# Shaping a nanobody against a DUF86 protein

The target is a DUF86 domain-containing protein from Bacteroidales, and the sequence used here may be a single domain of it.

Target sequence: MSYKHQDRVVQTLQQIEKAILLLEEWNKSVCCADDYLLTPEGTRNLAASCMLVEAIGEAYKKIDAMTDGELLPLYPSIPWKAVKGIRDHIAHGYFEIDADIIYETIKNDLSPLLEATRFFLNKVLK

The site combines loop residues P76, S77, I78 and P79 with helical residues K81, A82, I86, H89, I101, E104, K107, N108 and D109. The binder is a 113-residue nanobody, numbered sequentially along its chain rather than by an antibody scheme.

Starting nanobody: QVQLQESGGGLVQPGGSLRLSCAASGTIVSINFMGWYRQAPGKERELVASINEDGVTTYAESVEGRFTISRDNVKNTLYLQMNSLKPEDTAMYYCRDHDKFSWGQGTQVTVSS

Predicted starting complex, target first:
């Protein structure tokens, strides 16, 4: 890992950790994808969650570039191509967010990603 | 787009074995980062096993040593060999293509005496 990028990598990983924790808090009462679609509050939550999911994907693209592709493979159980490419899969138009993909990402993929993020934080700070 | 079709589920006695298959088809078919998930009634869906593009595998603690994930990139088919089955393995099993955000429809595995 390049020494000149270490502070930016740590800061970005910390932003990702905070974003994942917010997503978990915001969505702890969401039981199915339809919960996003039935009320104005659910629709607001869908839009906010989509924004953070996209931000996490873009942040991991930056980390991958800053680490010359050498950091992410150290945690091979995360589908990094899918993480970095999430934006292309969650919107089909400027008003069409895929609620099923957002719901399934939050339910299935956030907890493993949080563990990977914490693993990288420990690795880089040592 | 990819479509995923699971098969090979069924009823089996404790200690038995099953082999699940997941055939991928569609317009552009390649399988790289794939996973098997399961969902028992009243429970959340959980990851059982995954295999990444380099063939590195990961297993849930509850199935490690008993289940083996594998992939055939010529046939574009994902497999799960399940040995020493226990009643707690009873669930609907789903195949997932992580890169394409795609799920199969599932195949039922029931382990009962």
């Amino acid at each position: 890992m390049s020494y000149k990028h270490q502070d930016r990598v740590v800061q970005t990983l910390q932003q990702i950790e905070k974003a994942i924790l917010l997503l978990e808090e915001w969505n702890k009462s969401v039981c199915c994808a339809d919960d996003y679609l039935l009320t104005p509050e659910g629709t607001r939550n869908l839009a906010a969650s989509c924004m953070l999911v996209e931000a996490i994907g873009e942040a991991y693209k930056k980390i991958d570039a800053m680490t010359d592709g050498e950091l992410l493979p150290l945690y091979p159980s995360i589908p990094w191509k899918a993480v970095k490419g999430i934006r292309d899969h969650i919107a089909h138009g400027y008003f069409e967010i895929d609620a099923d993909i957002i719901y399934e990402t939050i339910k299935n993929d956030l907890s493993p990603l949080l563990e990977a993020t914490r693993f990288f934080l420990n690795k880089v700070l040592k | 787009q990819v479509q995923l079709q699971e098969s090979g589920g069924g009823l089996v006695q404790p200690g038995g074995s099953l082999r699940l298959s997941c055939a991928a088809s569609g317009t552009i078919v390649s399988i790289n980062f794939m996973g098997w998930y399961r969902q028992a009634p009243g429970k959340e869906r959980e990851l059982v096993a995954s295999i990444n593009e380099d063939g590195v595998t990961t297993y849930a603690e509850s199935v490690e040593g008993r289940f083996t994930i594998s992939r055939d990139n010529v046939k574009n088919t994902l497999y799960l060999q399940m040995n020493s089955l226990k009643p707690e393995d009873t669930a609907m099993y789903y195949c997932r293509d992580h890169d394409k955000f795609s799920w199969g429809q599932g195949t039922q595995v029931t382990v009962s005496s």

All structures and binding effects here are model predictions, so experiments might tell a different story. Substitutions are always in the binder, and each variant is made from and compared with the baseline, the best design up to that point.

## 1. D54G/T58V/K100G

In CDR2, D54 has no stable contact and T58 rests against target S77, while K100 in CDR3 grazes target H89. Is there any binding penalty from D54G/T58V/K100G?

Prediction: None, and no bonus either, so the baseline stays. V58 still meets S77, neither glycine holds a contact, and binder D99 gains a hydrogen bond to the target's A82 backbone. The replaced side chains seem to contribute little, though opposing effects could cancel.

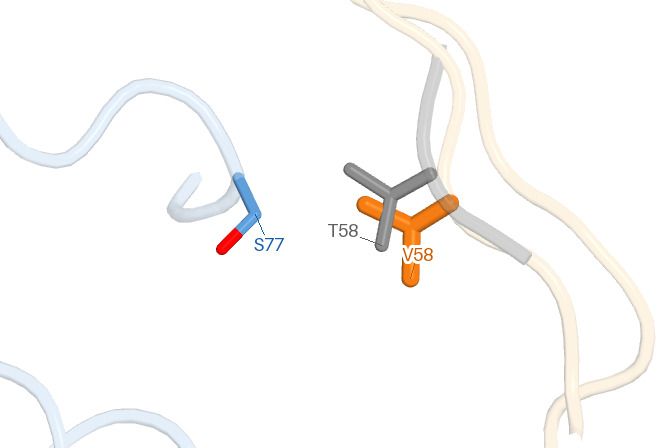
T58V beside target S77, with the old side chain gray, the new one orange and target residues blue. Each close-up shows one of several predicted models, with close polar atoms joined by dashes; the text goes by what most predictions agree on, which may be fewer bonds.

## 2. F101Y

F101 in CDR3 nestles among target A82, I86, H89 and I101. Binding-wise, is F101Y one to keep or toss?

Prediction: Either, as binding is about the same; the baseline keeps F101. Tyrosine retains all four contacts and hydrogen-bonds to the A82 backbone, but binder D99 loses touch with target K81. The shared aromatic ring probably does most of the work on this largely hydrophobic patch.

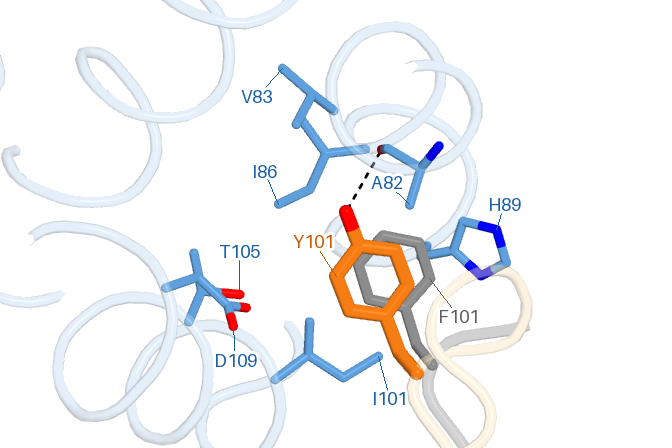
F101Y among target residues including A82, I86, H89 and I101.

## 3. S30R/V56D/T57I

V56 in CDR2 lies against target P76; S30 in CDR1 and T57 in CDR2 have no lasting contacts. Would S30R/V56D/T57I likely compromise the binder's hold?

Prediction: Yes, severely, and the variant is dropped. The model cannot place it reliably on the target. A charged aspartate is a poor partner for proline's nonpolar ring, which makes V56D a suspect, but the three effects cannot be separated.

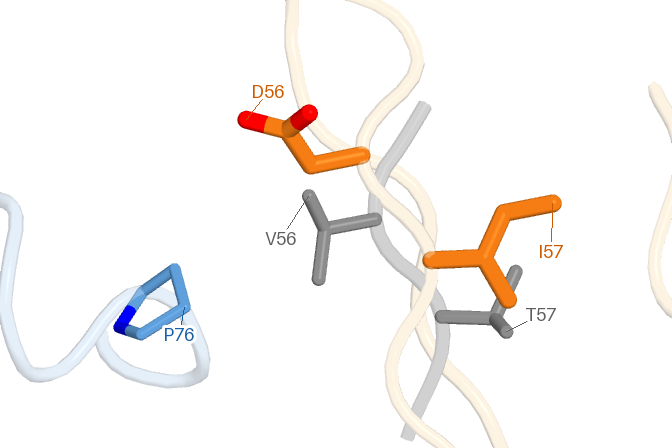
V56D and T57I, shown with target P76.

## 4. V56I/T58R/F101S

V56 touches target P76, T58 touches S77, and F101 covers A82, I86, H89 and I101. What does V56I/T58R/F101S do to affinity?

Prediction: It reduces it sharply, and the baseline stands. No dependable binding arrangement emerges. Serine would leave the hydrophobic patch uncovered, and arginine might crowd the target loop; either could be responsible.

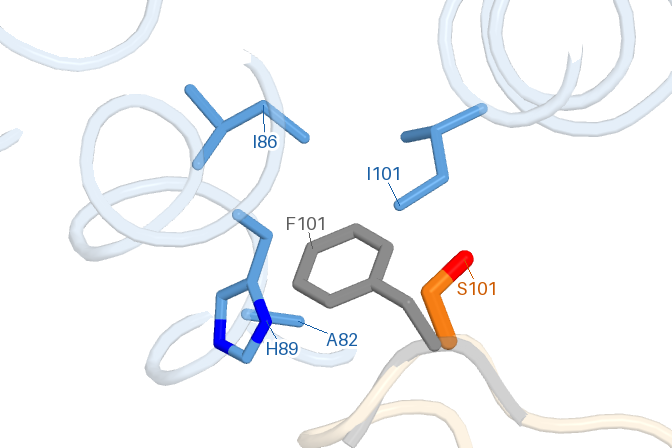
F101S with target A82, I86, H89 and I101.

## 5. R96Y

R96 in CDR3 forms a salt bridge with target D109. Does R96Y carry a binding penalty?

Prediction: Yes, a large one, so R96 stays. The modelled complex becomes uncertain. Tyrosine has no positive charge to offer D109, which suggests that this ion pair is an anchor, although fitting a rigid ring here may also be difficult.

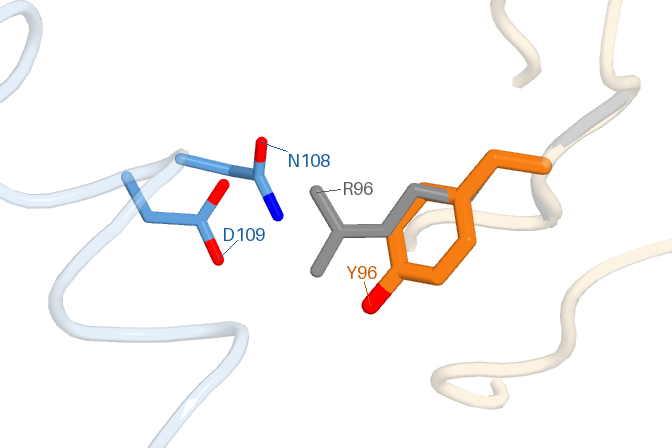
R96Y with target N108 and D109.

## 6. N52I

N52 in CDR2 hydrogen-bonds to the backbone of target P76. For binding, keep N52I or toss it?

Prediction: Toss it; binding is much worse. The nanobody no longer docks convincingly. Isoleucine's side chain cannot hydrogen-bond, and its branched shape may fit badly this close to the target backbone.

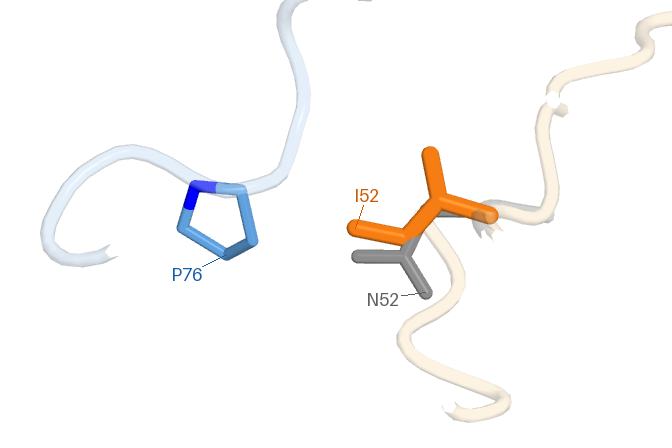
N52I next to target P76.

## 7. N52Q

Glutamine has the same amide group that N52 offers the target's P76 backbone, on a side chain one carbon longer. Is N52Q likely to loosen the binder's grip?

Prediction: Yes, drastically, and N52 is retained. Again the model finds no trustworthy placement. An amide alone is evidently not enough, so the position probably depends on asparagine's particular length and shape.

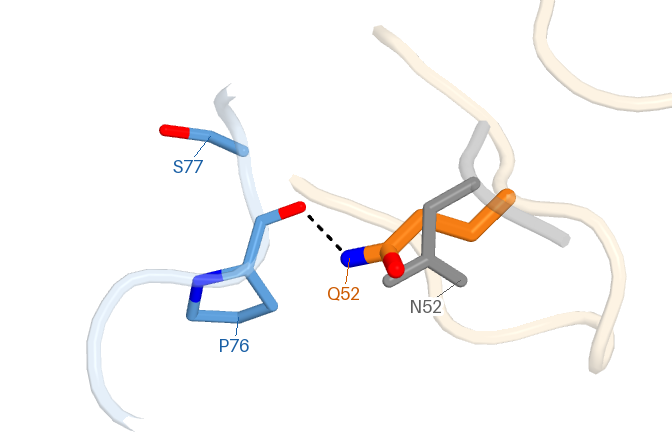
N52Q alongside target P76 and S77.

## 8. I28T/V56I/T58S

I28 in CDR1 makes no regular contact, while V56 and T58 sit against target P76 and S77, respectively. How does I28T/V56I/T58S affect affinity?

Prediction: It raises it, and this variant becomes the baseline. T28 stays out of contact, I56 keeps P76, and S58 only brushes S77. Binder framework residue R45 gains a salt bridge with target E104.

More nonpolar surface at 56 and less bulk at 58 may suit the loop, but no single substitution can take the credit. V56I also appears in variant 4, which points to T58R or F101S as the trouble there.

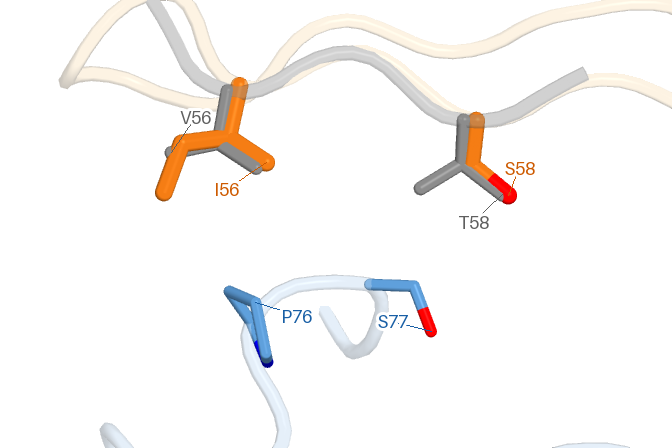
V56I and T58S with target P76 and S77.

## 9. D99F

D99 in CDR3 lies against target K81. Is there a binding cost to D99F?

Prediction: Yes, a heavy one, so D99 remains. The binder's position on the target is left unresolved. A small acidic residue complements lysine and can accept backbone hydrogen bonds, as in variant 1. Phenylalanine likely forfeits both advantages while adding bulk.

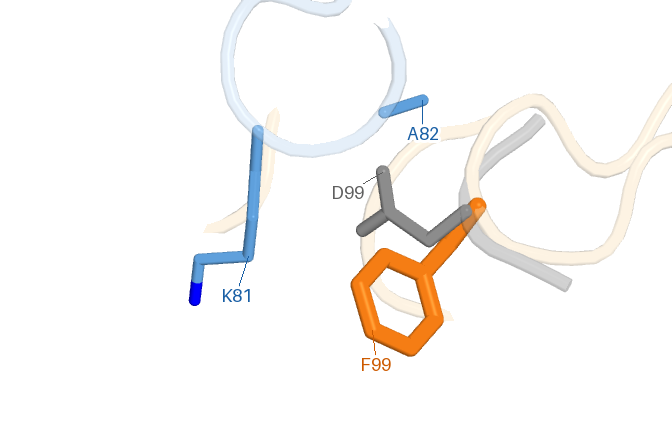
D99F near target K81 and A82.

## 10. F33Y

F33 in CDR1 spans target S77, I78 and P79. As far as binding goes, is F33Y worth keeping?

Prediction: It makes little difference, and the baseline keeps F33. Tyrosine preserves those contacts and adds a hydrogen bond to the S77 backbone. Binder I31 gains a backbone hydrogen bond to target K81, and D99 bonds to K81 and the A82 backbone, while the R45 salt bridge disappears. Extra polar contacts need not bring a net gain, perhaps because these groups must first shed water.

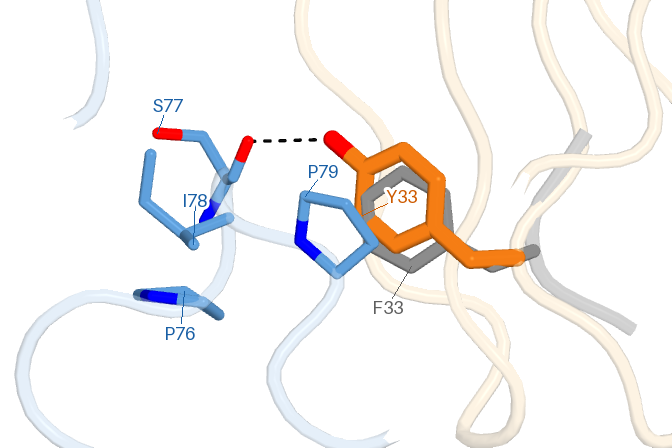
F33Y with the target loop from P76 to P79.

## 11. F33W

Tryptophan would put a double ring where F33 meets target S77, I78 and P79. Would F33W be likely to weaken the hold on the target?

Prediction: Yes, greatly, and it is discarded. No credible complex is modelled. Since phenylalanine and tyrosine both fit, the wider indole probably exceeds the room available against this loop.

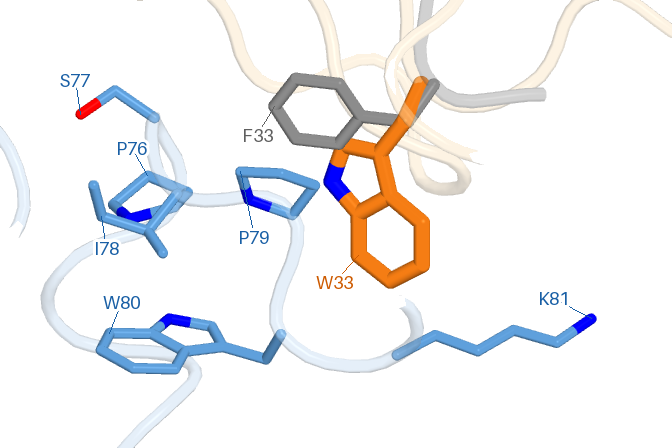
F33W with target residues P76 through K81.

## 12. I31E

I31 in CDR1 has no consistent target contact in the baseline. What happens to affinity with I31E?

Prediction: It rises, and E31 joins the baseline. The E31 backbone and binder N32 both hydrogen-bond to target K81. D99 gains a salt bridge with K81 and a hydrogen bond to the A82 backbone, while R45 loses target E104.

The glutamate side chain makes no direct contact, so it may help by drawing the lysine electrostatically or settling CDR1. Variant 10 gains similar bonds without improving, so contacts alone do not explain the result.

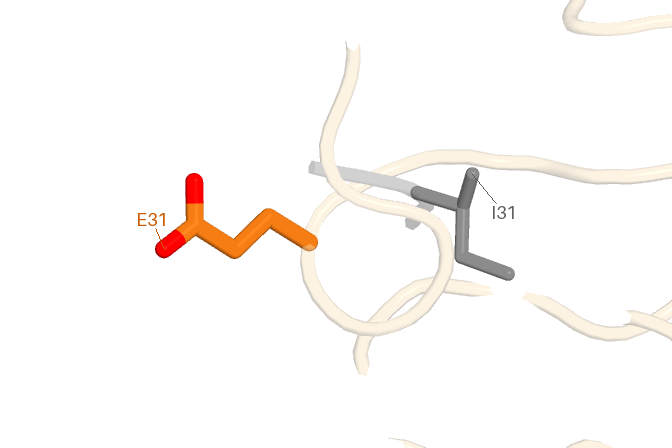
I31E, with no target residue near enough to be drawn.

## 13. S58I

S58 in CDR2 makes only glancing contact with target S77. Any binding penalty from S58I?

Prediction: Yes, a penalty, so serine stays. Isoleucine presses more fully against S77, yet the added contact does not pay. A large nonpolar group may be awkward beside this small polar residue, even though the smaller valine is tolerated in variant 1.

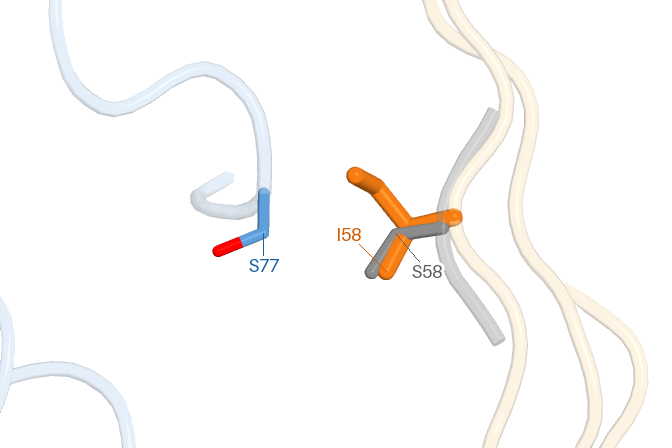
S58I beside target S77.

## 14. E31D

E31 in CDR1 hydrogen-bonds to target K81 through its backbone. On binding alone, should E31D be kept or tossed?

Prediction: Either, since binding hardly moves; E31 is carried forward. Aspartate keeps the backbone bond, and binder framework residue Y37 picks up contact with target N108. The tie suggests that charge or polarity matters more here than side-chain length.

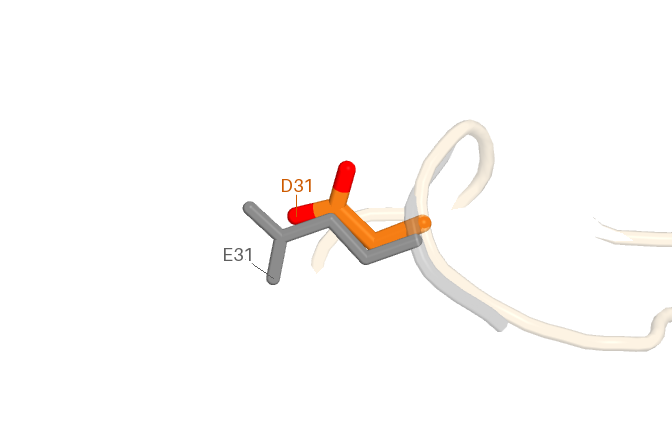
E31D, with no target residue within drawing range.

## 15. E31Y/S58T/F101L

The E31 backbone bonds to target K81, S58 skims S77, and F101 contacts A82, I86, H89 and I101. Might E31Y/S58T/F101L compromise the binder's hold?

Prediction: Yes, the hold weakens, and the baseline is unchanged. Y31 keeps the backbone bond and T58 sits against S77, but L101 reaches only H89 and I101. Binder D99 loses its K81 salt bridge and gains a backbone hydrogen bond to H89. Poorer coverage of the hydrophobic patch is a plausible cause, though the lost charge at 31 or added bulk at 58 could contribute.

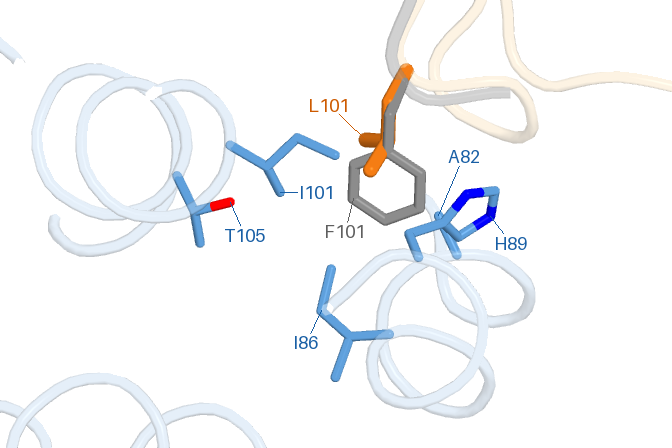
F101L with target A82, I86, H89, I101 and T105.

## 16. N52F

In the current baseline, N52 in CDR2 touches target P76 only lightly. What does N52F do to affinity for the target?

Prediction: It reduces it steeply, so N52 stays. The model cannot settle on a binding mode. Isoleucine, glutamine and phenylalanine all fare badly here even though asparagine's contact can be faint, which suggests a tight space or a role in shaping CDR2.

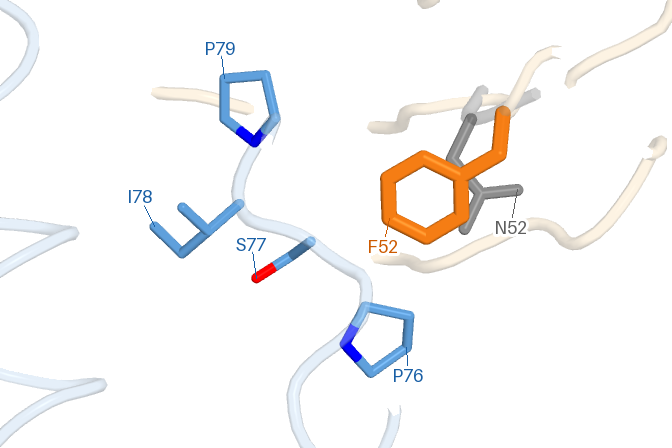
N52F with target P76, S77, I78 and P79.

## 17. F33V/D54G/S58Y

F33 covers target S77, I78 and P79, D54 has no persistent contact, and S58 just reaches S77. Does F33V/D54G/S58Y cost any binding?

Prediction: Yes, a great deal, and it is set aside. V33 touches only P79, and neither G54 nor Y58 holds a contact. Binder D99 and F101 both lose target A82, although R96 gains a salt bridge with E104. D54G is tolerated within variant 1, so the missing ring at 33 and the bulk at 58 are the likelier causes.

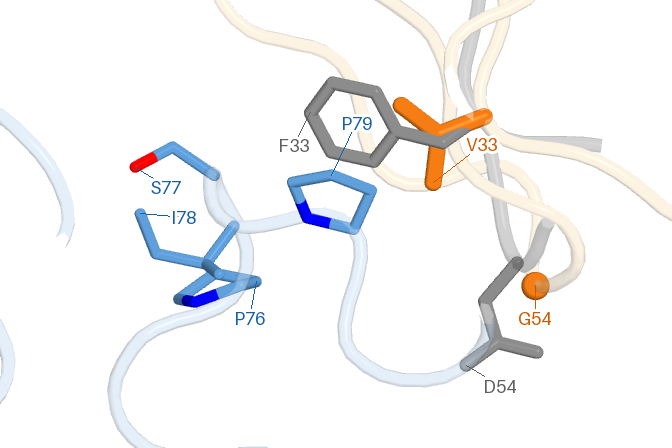
F33V and D54G, shown with target P76 through P79.

## What this target wants

The best design is variant 12, carrying I28T/I31E/V56I/T58S. It is predicted to bind far better than the starting nanobody, and its interface is modelled with confidence.

Final nanobody: QVQLQESGGGLVQPGGSLRLSCAASGTTVSENFMGWYRQAPGKERELVASINEDGITSYAESVEGRFTISRDNVKNTLYLQMNSLKPEDTAMYYCRDHDKFSWGQGTQVTVSS

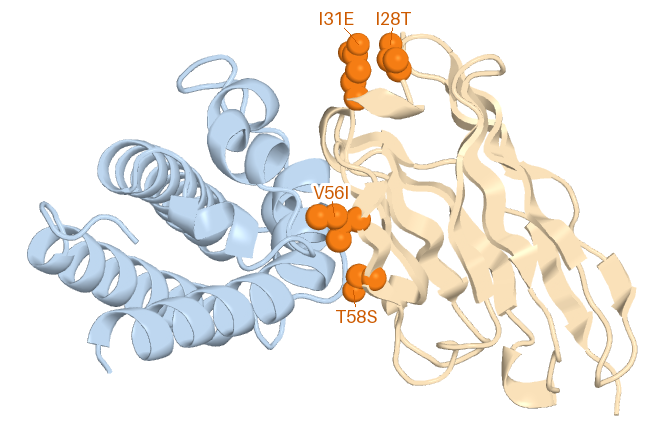
The final complex, with the target pale blue, the binder pale orange and side chains that differ from the start as orange spheres.

Against the target's P76–P79 loop, the predictions favor a single aromatic ring at binder position 33, asparagine at 52, a nonpolar residue such as isoleucine at 56 and a small one such as serine at 58. Binder H98 adds contact with P79.

On the helices, they favor phenylalanine or tyrosine at binder position 101, covering target A82, I86, H89 and I101. They also favor complementary charges: binder R96 for target D109, D99 for K81, and an acidic residue at 31, whose backbone joins N32 in bonding to K81. Binder E44 pairs with target K107 in the final model, though no variant tests it.

The predictions argue against replacing N52, trading R96 or D99 for aromatics, widening 33 to tryptophan or putting isoleucine at 58. More tentatively, since the evidence comes from combined substitutions, they discourage aspartate at 56 and removing the ring at 33 or 101.